# Side chains at the interface of a minibinder and a cytochrome c domain

A tryptophan set among histidines marks the site considered here, on a cytochrome c domain-containing protein from Alphaproteobacteria. Its designed partner is a helical minibinder of 94 residues. Every structure is computed, and every effect comes from comparing predicted interfaces rather than from measurement.

Target sequence: MRAVVRTLRRSAQMFAAAAHVLSAPQANAFFHNSPDLERGRKLYDTNCASCHGANLEGQPDWQSAKEDGTYPAPPHDETGHTWHHGDAMLLDYIRRGGQAVLDDMGVDFTSGMPSFGDELTADDIEAVLDYIKSTWPDRIRAAQSDRSRLEAGAP

Starting binder sequence: MSEKELIEFLDKLFEENIEDVYEDLEEIVEEIKKEKLEKGEEAVITPKDLFEAQKKLIKNQIKAVYKERGIELSDEELEEEHKKVFVNYLLPPM

Backbone model:
Amino acid sequence: MRAVVRTLRRSAQMFAAAAHVLSAPQANAFFHNSPDLERGRKLYDTNCASCHGANLEGQPDWQSAKEDGTYPAPPHDETGHTWHHGDAMLLDYIRRGGQAVLDDMGVDFTSGMPSFGDELTADDIEAVLDYIKSTWPDRIRAAQSDRSRLEAGAP
Amino acid sequence: MSEKELIEFLDKLFEENIEDVYEDLEEIVEEIKKEKLEKGEEAVITPKDLFEAQKKLIKNQIKAVYKERGIELSDEELEEEHKKVFVNYLLPPM
């Protein structure tokens, strides 16, 4: 409830006063091309980019179902919803594929996300995820880190 | 509201209020743990429990948006609104 009330108040305040948006990208955690990040990028380009985009942009109109009821591959950059989920979920999703995870949760939905656990090692999958995270603004990466802690602390 | 409008509101909520959103989610998770303890179960949160917590969070946000507009949704109306955003906010990346 607190988040909705705060957001609605901010919207009303913007109508009542001119908002000055002085934004500078947070640059305090710039990525350098470590061996694992470069490996993660190459693994992403080889295994993920054909569906999720070479620039992590996803497919056109990804938030709308296609005629057959499936969804286009979403972005993995900050404009998508990947960062809404913690590491445990994301790693499992890549390893086992979307359908296995959804089936375990009892969700009646058809996923187009294949399993990579037979083709990529656990270390490879972590490298891919680390690469995806490295493309995010610092604020988004910090938020996803907080979600990962919530998921781990939930045991 | 249309599906597009609802998605835009939820995206704005997440982007502008990340800390409050996670505090609200944590409260729901603690409620689940408390219910399990009251039943004599261990307070272990499964992936299904976390999915249900996320669902409750989104439904609470939908209710609050409509209430600000003077509209009280029935349970059936809430389910219909929730279906509009199900894939975008409750499922892992596809």

Mutations are always in the binder. Each variant is made from, and compared with, the incumbent, meaning the best design so far.

## Variant 1

Q: Does isoleucine in place of Met94 diminish predicted binding?

A: No, it is undiminished, and the starting design stays. Met94 rests against target Tyr71 and Phe109 and shares a backbone hydrogen bond with target Met113. Isoleucine only grazes the target, which suggests those contacts are dispensable.

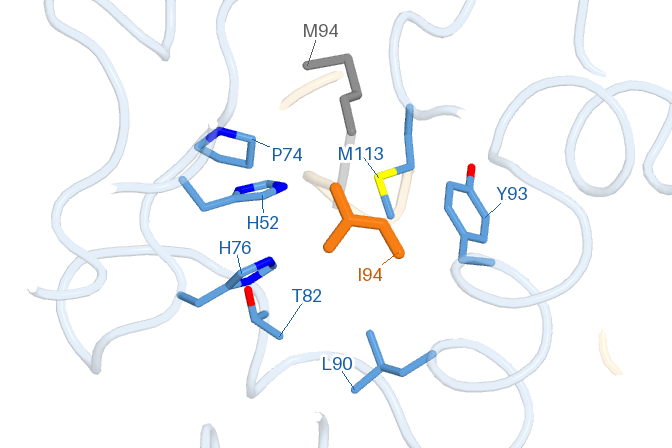
Isoleucine (new side chain, orange) in place of Met94 (old, gray), with target Pro74, Tyr93 and Met113 (blue). Each close-up shows one of several predicted models, with close polar atoms joined by dashes; some don't hold up in repeat predictions, and the text doesn't count them.

## Variant 2

Q: True or false: with lysine in place of Ile18 and isoleucine in place of Tyr89, predicted binding falls below the incumbent's.

A: True, and both are dropped. Lys18 keeps contact with target Trp83 but brings a positive charge near target Arg139. Ile89 scarcely reaches target His81 and His84, where the tyrosine lay. Charge repulsion, lost aromatic packing or both may be responsible.

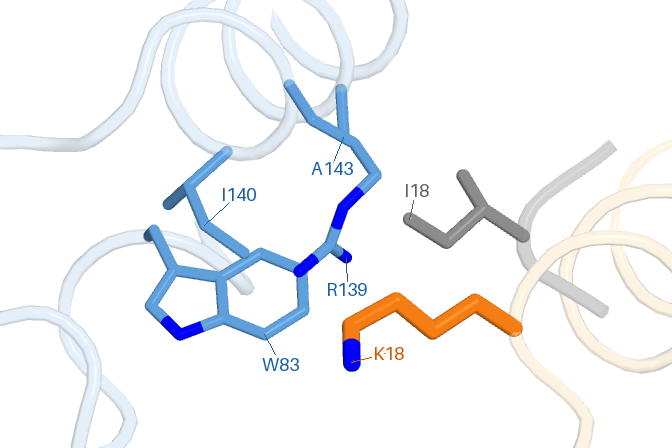
Lysine in place of Ile18, with target Trp83 and Arg139.

## Variant 3

Q: Is histidine in place of Asp11, with methionine in place of Glu23, an improvement?

A: No, the prediction is on par, so the incumbent stays. Position 11 trades a hydrogen bond to target His81 for one to the backbone of target Glu78. Position 23 loses its salt bridge to target Arg2.

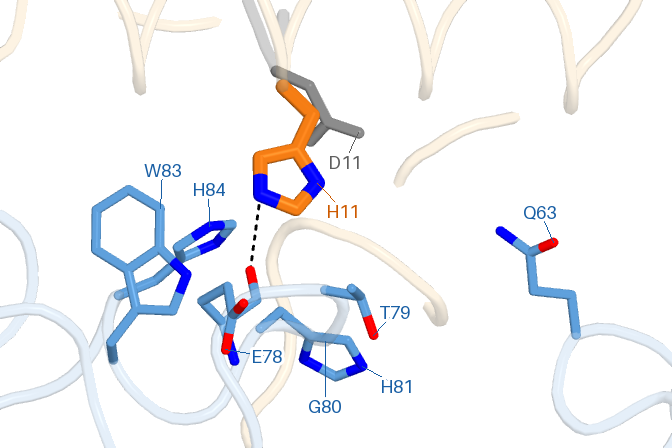
Histidine in place of Asp11, with target Glu78 and His81.

## Variant 4

Q: Do leucine in place of Tyr22 and histidine in place of Asn88 raise predicted affinity?

A: No, it is about the same, and neither is kept. Lacking a hydroxyl, Leu22 loses the hydrogen bond to the backbone of target Ala143 but still lies against that residue. His88, like asparagine, hydrogen-bonds to target Gln63 and His81.

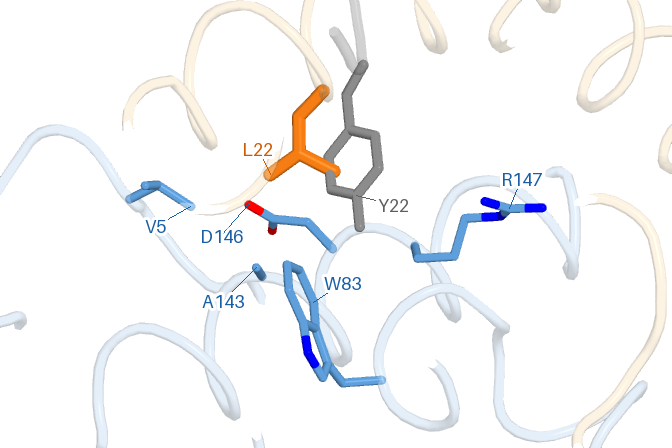
Leucine in place of Tyr22, with target Ala143 and Asp146.

## Variant 5

Q: Are arginine in place of Glu15 and tyrosine in place of Pro92 likely to hurt the interaction?

A: No, it is expected to stay the same, and the incumbent remains. Arg15 makes a backbone hydrogen bond to target Arg139. Position 92 leaves target Met89 and Tyr93 for target Trp62, Tyr71 and Pro74, exchanging one patch for another.

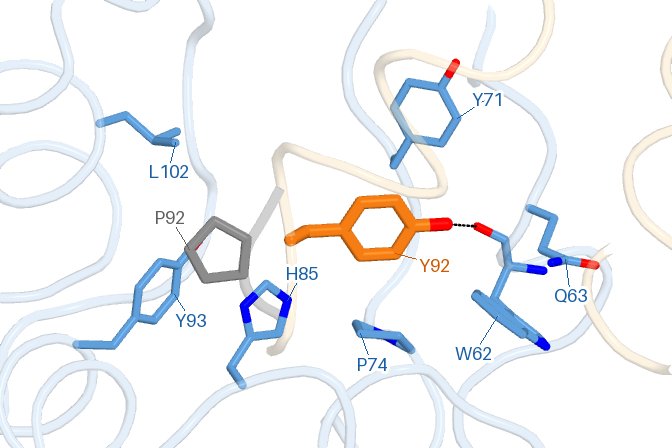
Tyrosine in place of Pro92, with target Trp62, Tyr71 and Pro74.

## Variant 6

Q: Does modelled binding survive leucine in place of Tyr22 and asparagine in place of Glu23?

A: Yes, intact, though the pair is not adopted. Leu22 sits against target Ala143 and Arg147, while neutral Asn23 gives up the salt bridge to target Arg2. That bridge again looks expendable.

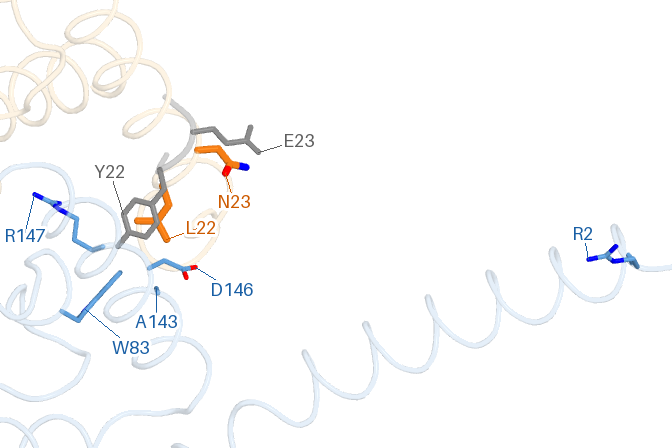
Leucine in place of Tyr22 and asparagine in place of Glu23, with target Arg2, Ala143 and Arg147.

## Variant 7

Q: Is predicted binding diminished by tryptophan in place of Asp20 and methionine in place of Asn88?

A: No, it holds level, and the incumbent stays. Trp20 replaces a salt bridge to target Arg6 with packing. Met88 loses a hydrogen bond to target Gln63 but lies along it and target Trp62 and Tyr71. Added packing may offset the lost polar contacts.

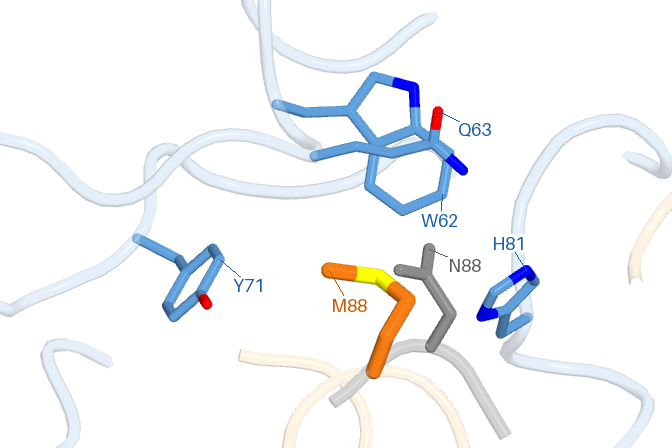
Methionine in place of Asn88, with target Trp62, Gln63 and Tyr71.

## Variant 8

Q: True or false: phenylalanine in place of Asn17 weakens predicted binding.

A: False; it matches the incumbent, which stays. Asn17 touches target Ala3 and hydrogen-bonds to target Thr7. Phenylalanine finds no lasting partner and the binder shifts, suggesting that these contacts with the target's N-terminus matter little.

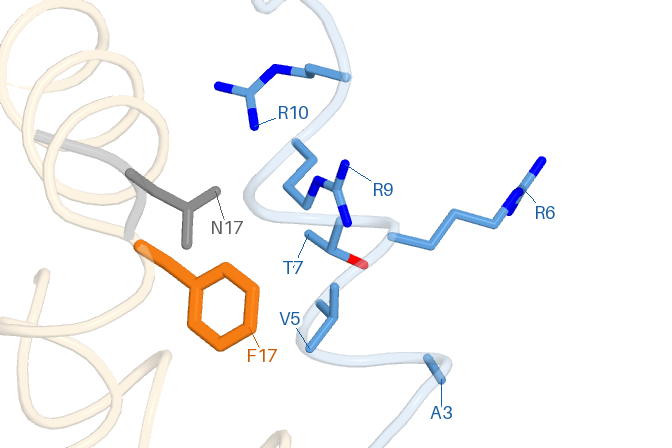
Phenylalanine in place of Asn17, with target Ala3 and Thr7.

## Variant 9

Q: Does leucine in place of Asp24 improve on the incumbent?

A: No, it is predicted to be on par and is set aside. Aspartate's hydrogen bond to target Met1 and salt bridge to target Arg2 give way to nonpolar contact with target Leu8, and the binder again repositions.

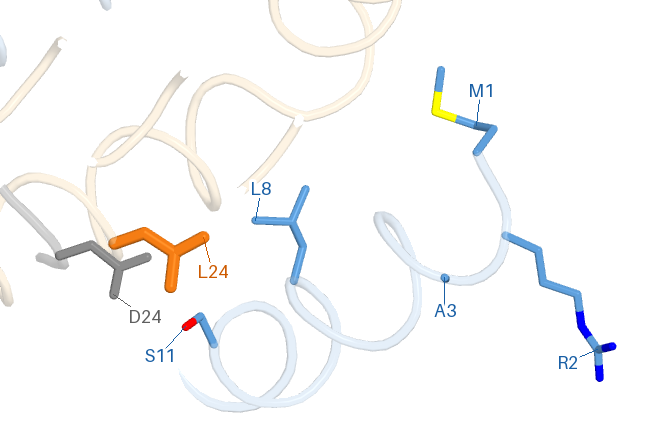
Leucine in place of Asp24, with target Met1, Arg2 and Leu8.

## Variant 10

Q: Do leucine in place of Val21 and alanine in place of Met94 bring a gain in computed affinity?

A: No, it is essentially unchanged, and neither is kept. Position 21 hardly meets the target with either side chain. Ala94 is too short to reproduce methionine's packing on target Tyr71 and Phe109, another sign that the binder's last residue is tolerant.

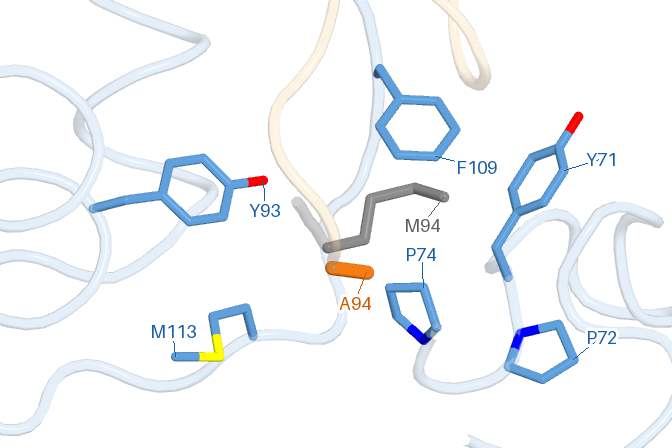
Alanine in place of Met94, with target Tyr71, Phe109 and Met113.

## Variant 11

Q: Would valine in place of Asp20 and alanine in place of Leu25 be expected to hurt?

A: No, the modelled interaction is much the same, and the incumbent remains. Val20 loses the salt bridge to target Arg6, and Ala25 only brushes target Leu150. Binder Val29 now meets that leucine, perhaps compensating.

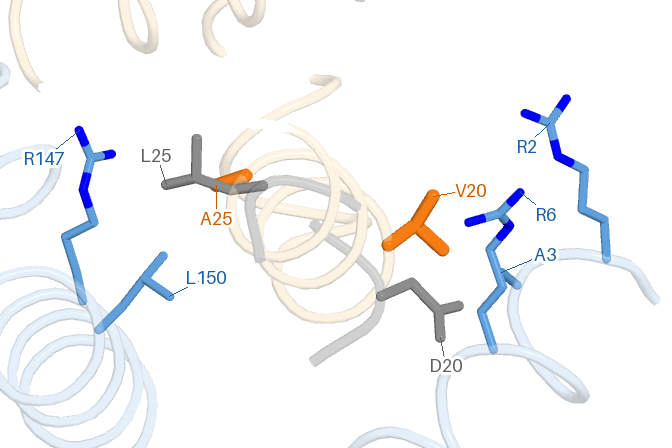
Valine in place of Asp20 and alanine in place of Leu25, with target Arg6 and Leu150.

## Variant 12

Q: Does predicted binding survive glutamine in place of Phe14 and proline in place of Val87?

A: Yes, and it improves, making this the new incumbent. Phe14 lies against target Trp83 and His84, whereas Gln14 hydrogen-bonds to target Arg147. Pro87 keeps valine's contacts with target Tyr71 and Phe109 while restricting the backbone. The new bond or the stiffening could help, but their contributions cannot be separated.

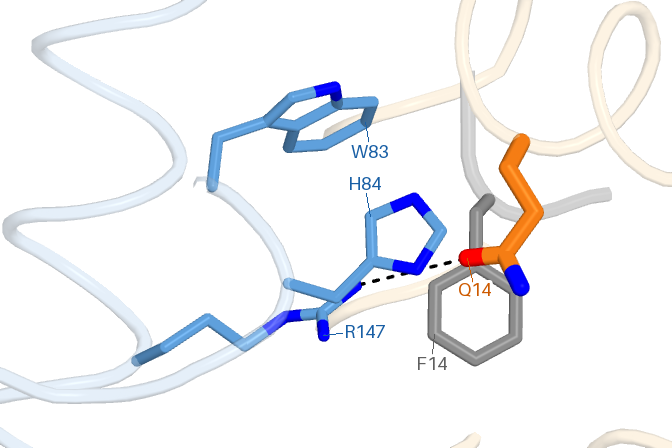
Glutamine in place of Phe14, with target Trp83, His84 and Arg147.

## Variant 13

Q: Is modelled binding diminished by phenylalanine in place of Leu25 and glycine in place of Phe51?

A: Yes, and both are dropped. Phe25 meets target Arg147 and Leu150, as leucine does. Gly51 loses the ring that covers target Met105 and Val107, and glycine also tends to destabilize helices. That change is the likelier cause, though it is not tested alone.

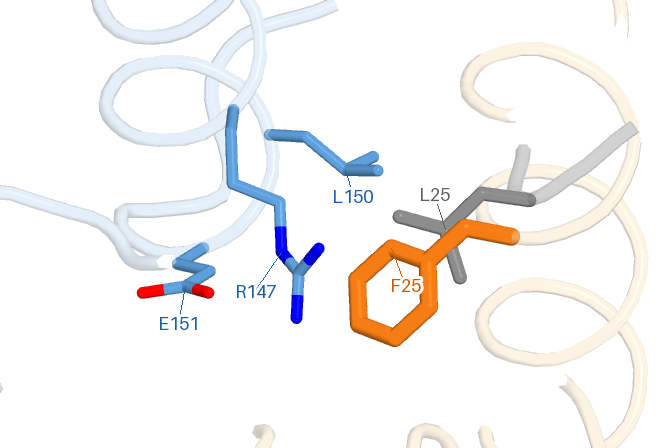
Phenylalanine in place of Leu25, with target Arg147 and Leu150.

## Variant 14

Q: True or false: with asparagine in place of Asp11 and histidine in place of Leu91, the design is predicted to bind less well.

A: True, far less well, so the incumbent stays. Asn11 preserves the hydrogen bonds to target Gln63 and His81, although the charge is gone. Leu91 nestles against target His85 and Met89, while the more polar His91 packs against target Tyr71 and makes a backbone hydrogen bond to target His85. Losing a hydrophobic anchor is a plausible explanation, but Asn11 may share the blame.

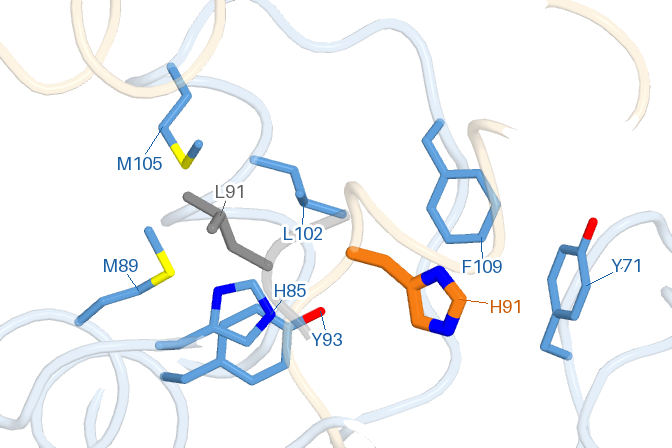
Histidine in place of Leu91, with target Tyr71, His85 and Met89.

## Variant 15

Q: Is lysine in place of Glu15 an improvement over the incumbent?

A: No, it is computed to be on par and is not kept. Reversing the charge removes a salt bridge to target Arg139. A backbone hydrogen bond to that arginine and packing against target Trp83 may make up the difference.

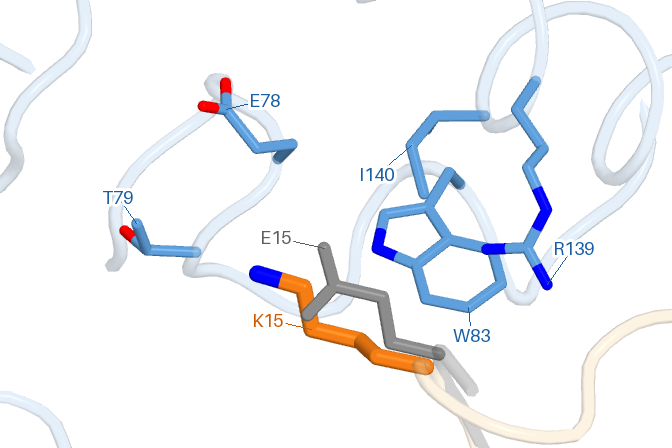
Lysine in place of Glu15, with target Trp83 and Arg139.

## Variant 16

Q: Do leucine in place of Tyr22 and phenylalanine in place of Pro92 increase predicted affinity?

A: Yes, and both join the incumbent. Leu22 keeps contact with target Asp146 but leaves target Leu150, which binder Glu26 now meets. Proline touches target Met89 and Tyr93, whereas Phe92 lies against two target aromatics, Tyr93 and Phe109.

Earlier pairs containing Leu22 are neutral, which hints at aromatic packing as the cause without isolating it. Tyrosine at position 92 brings no gain in variant 5, but it has a different background and settles on a different patch.

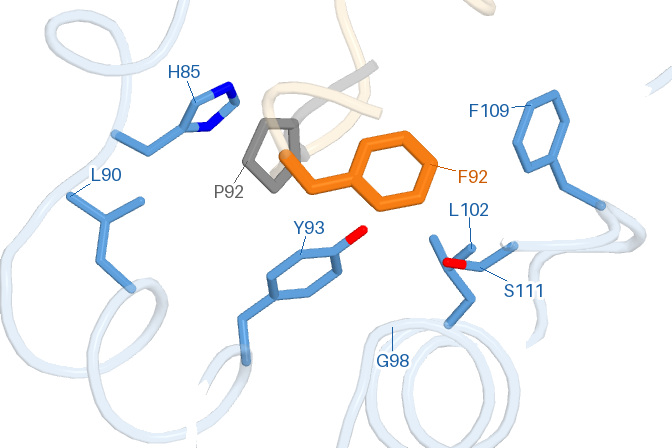
Phenylalanine in place of Pro92, with target Tyr93 and Phe109.

## Variant 17

Q: Does modelled binding survive phenylalanine in place of Leu50 intact?

A: Yes, and it improves, so the mutation is kept. Leucine touches target Met89 and Glu151, while phenylalanine lies against target Leu150 and Glu151. Binder Lys33 also gains a hydrogen bond to the backbone of target Gly153. This gain belongs to a single mutation, perhaps because the broader ring fits the target's last helix better.

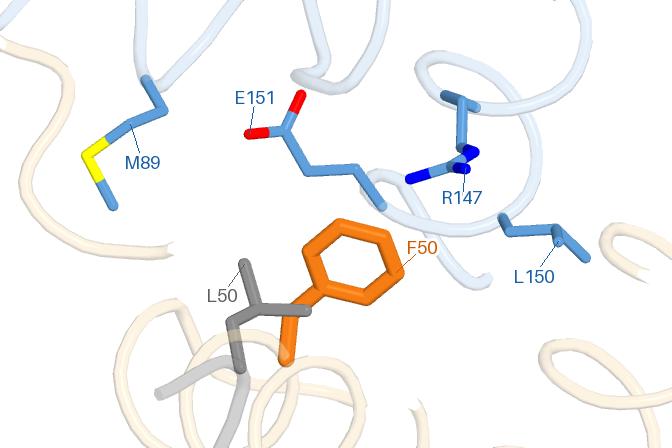
Phenylalanine in place of Leu50, with target Met89, Leu150 and Glu151.

## What this target wants

Variant 17 is the best design overall, with a confidently modelled interface and far better predicted binding than the start. It carries Gln14, Leu22, Phe50, Pro87 and Phe92.

Final binder sequence: MSEKELIEFLDKLQEENIEDVLEDLEEIVEEIKKEKLEKGEEAVITPKDFFEAQKKLIKNQIKAVYKERGIELSDEELEEEHKKVFPNYLLFPM

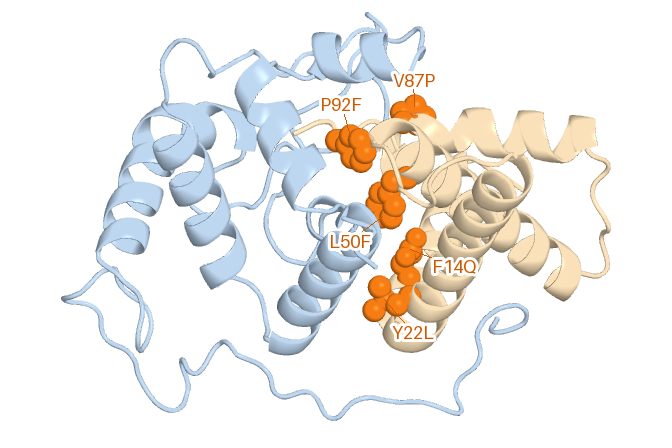
The final complex, with the target pale blue, the binder pale orange and side chains that differ from the start as orange spheres.

The predictions favor large hydrophobic side chains in two parts of the binder. In the third helix, Phe50 meets target Leu150 while Phe51 covers target Met105 and Val107. In the tail, Leu91 ends up against target Leu102, Val107 and Phe109, and Phe92 against target His85, Met89 and Tyr93. Only Phe50 is tested alone, so the other preferences are inferred from pairs.

Around target Trp83 and its neighboring histidines, the favored binder offers nonpolar Ile18 and aromatic Tyr89. It also pairs a polar Gln14, which reaches target Arg147, with a compact Pro87 against target Tyr71 and Phe109.

The changes to avoid, each seen in a pair predicted to bind less well, are a positive charge at binder position 18, loss of the ring at 51 or 89, and especially histidine at 91. Binder positions 15, 17, 20, 21, 23, 24, 88 and 94 accept the substitutions tried, and giving up salt bridges to target Arg2, Arg6 or Arg139 has little predicted cost in these variants.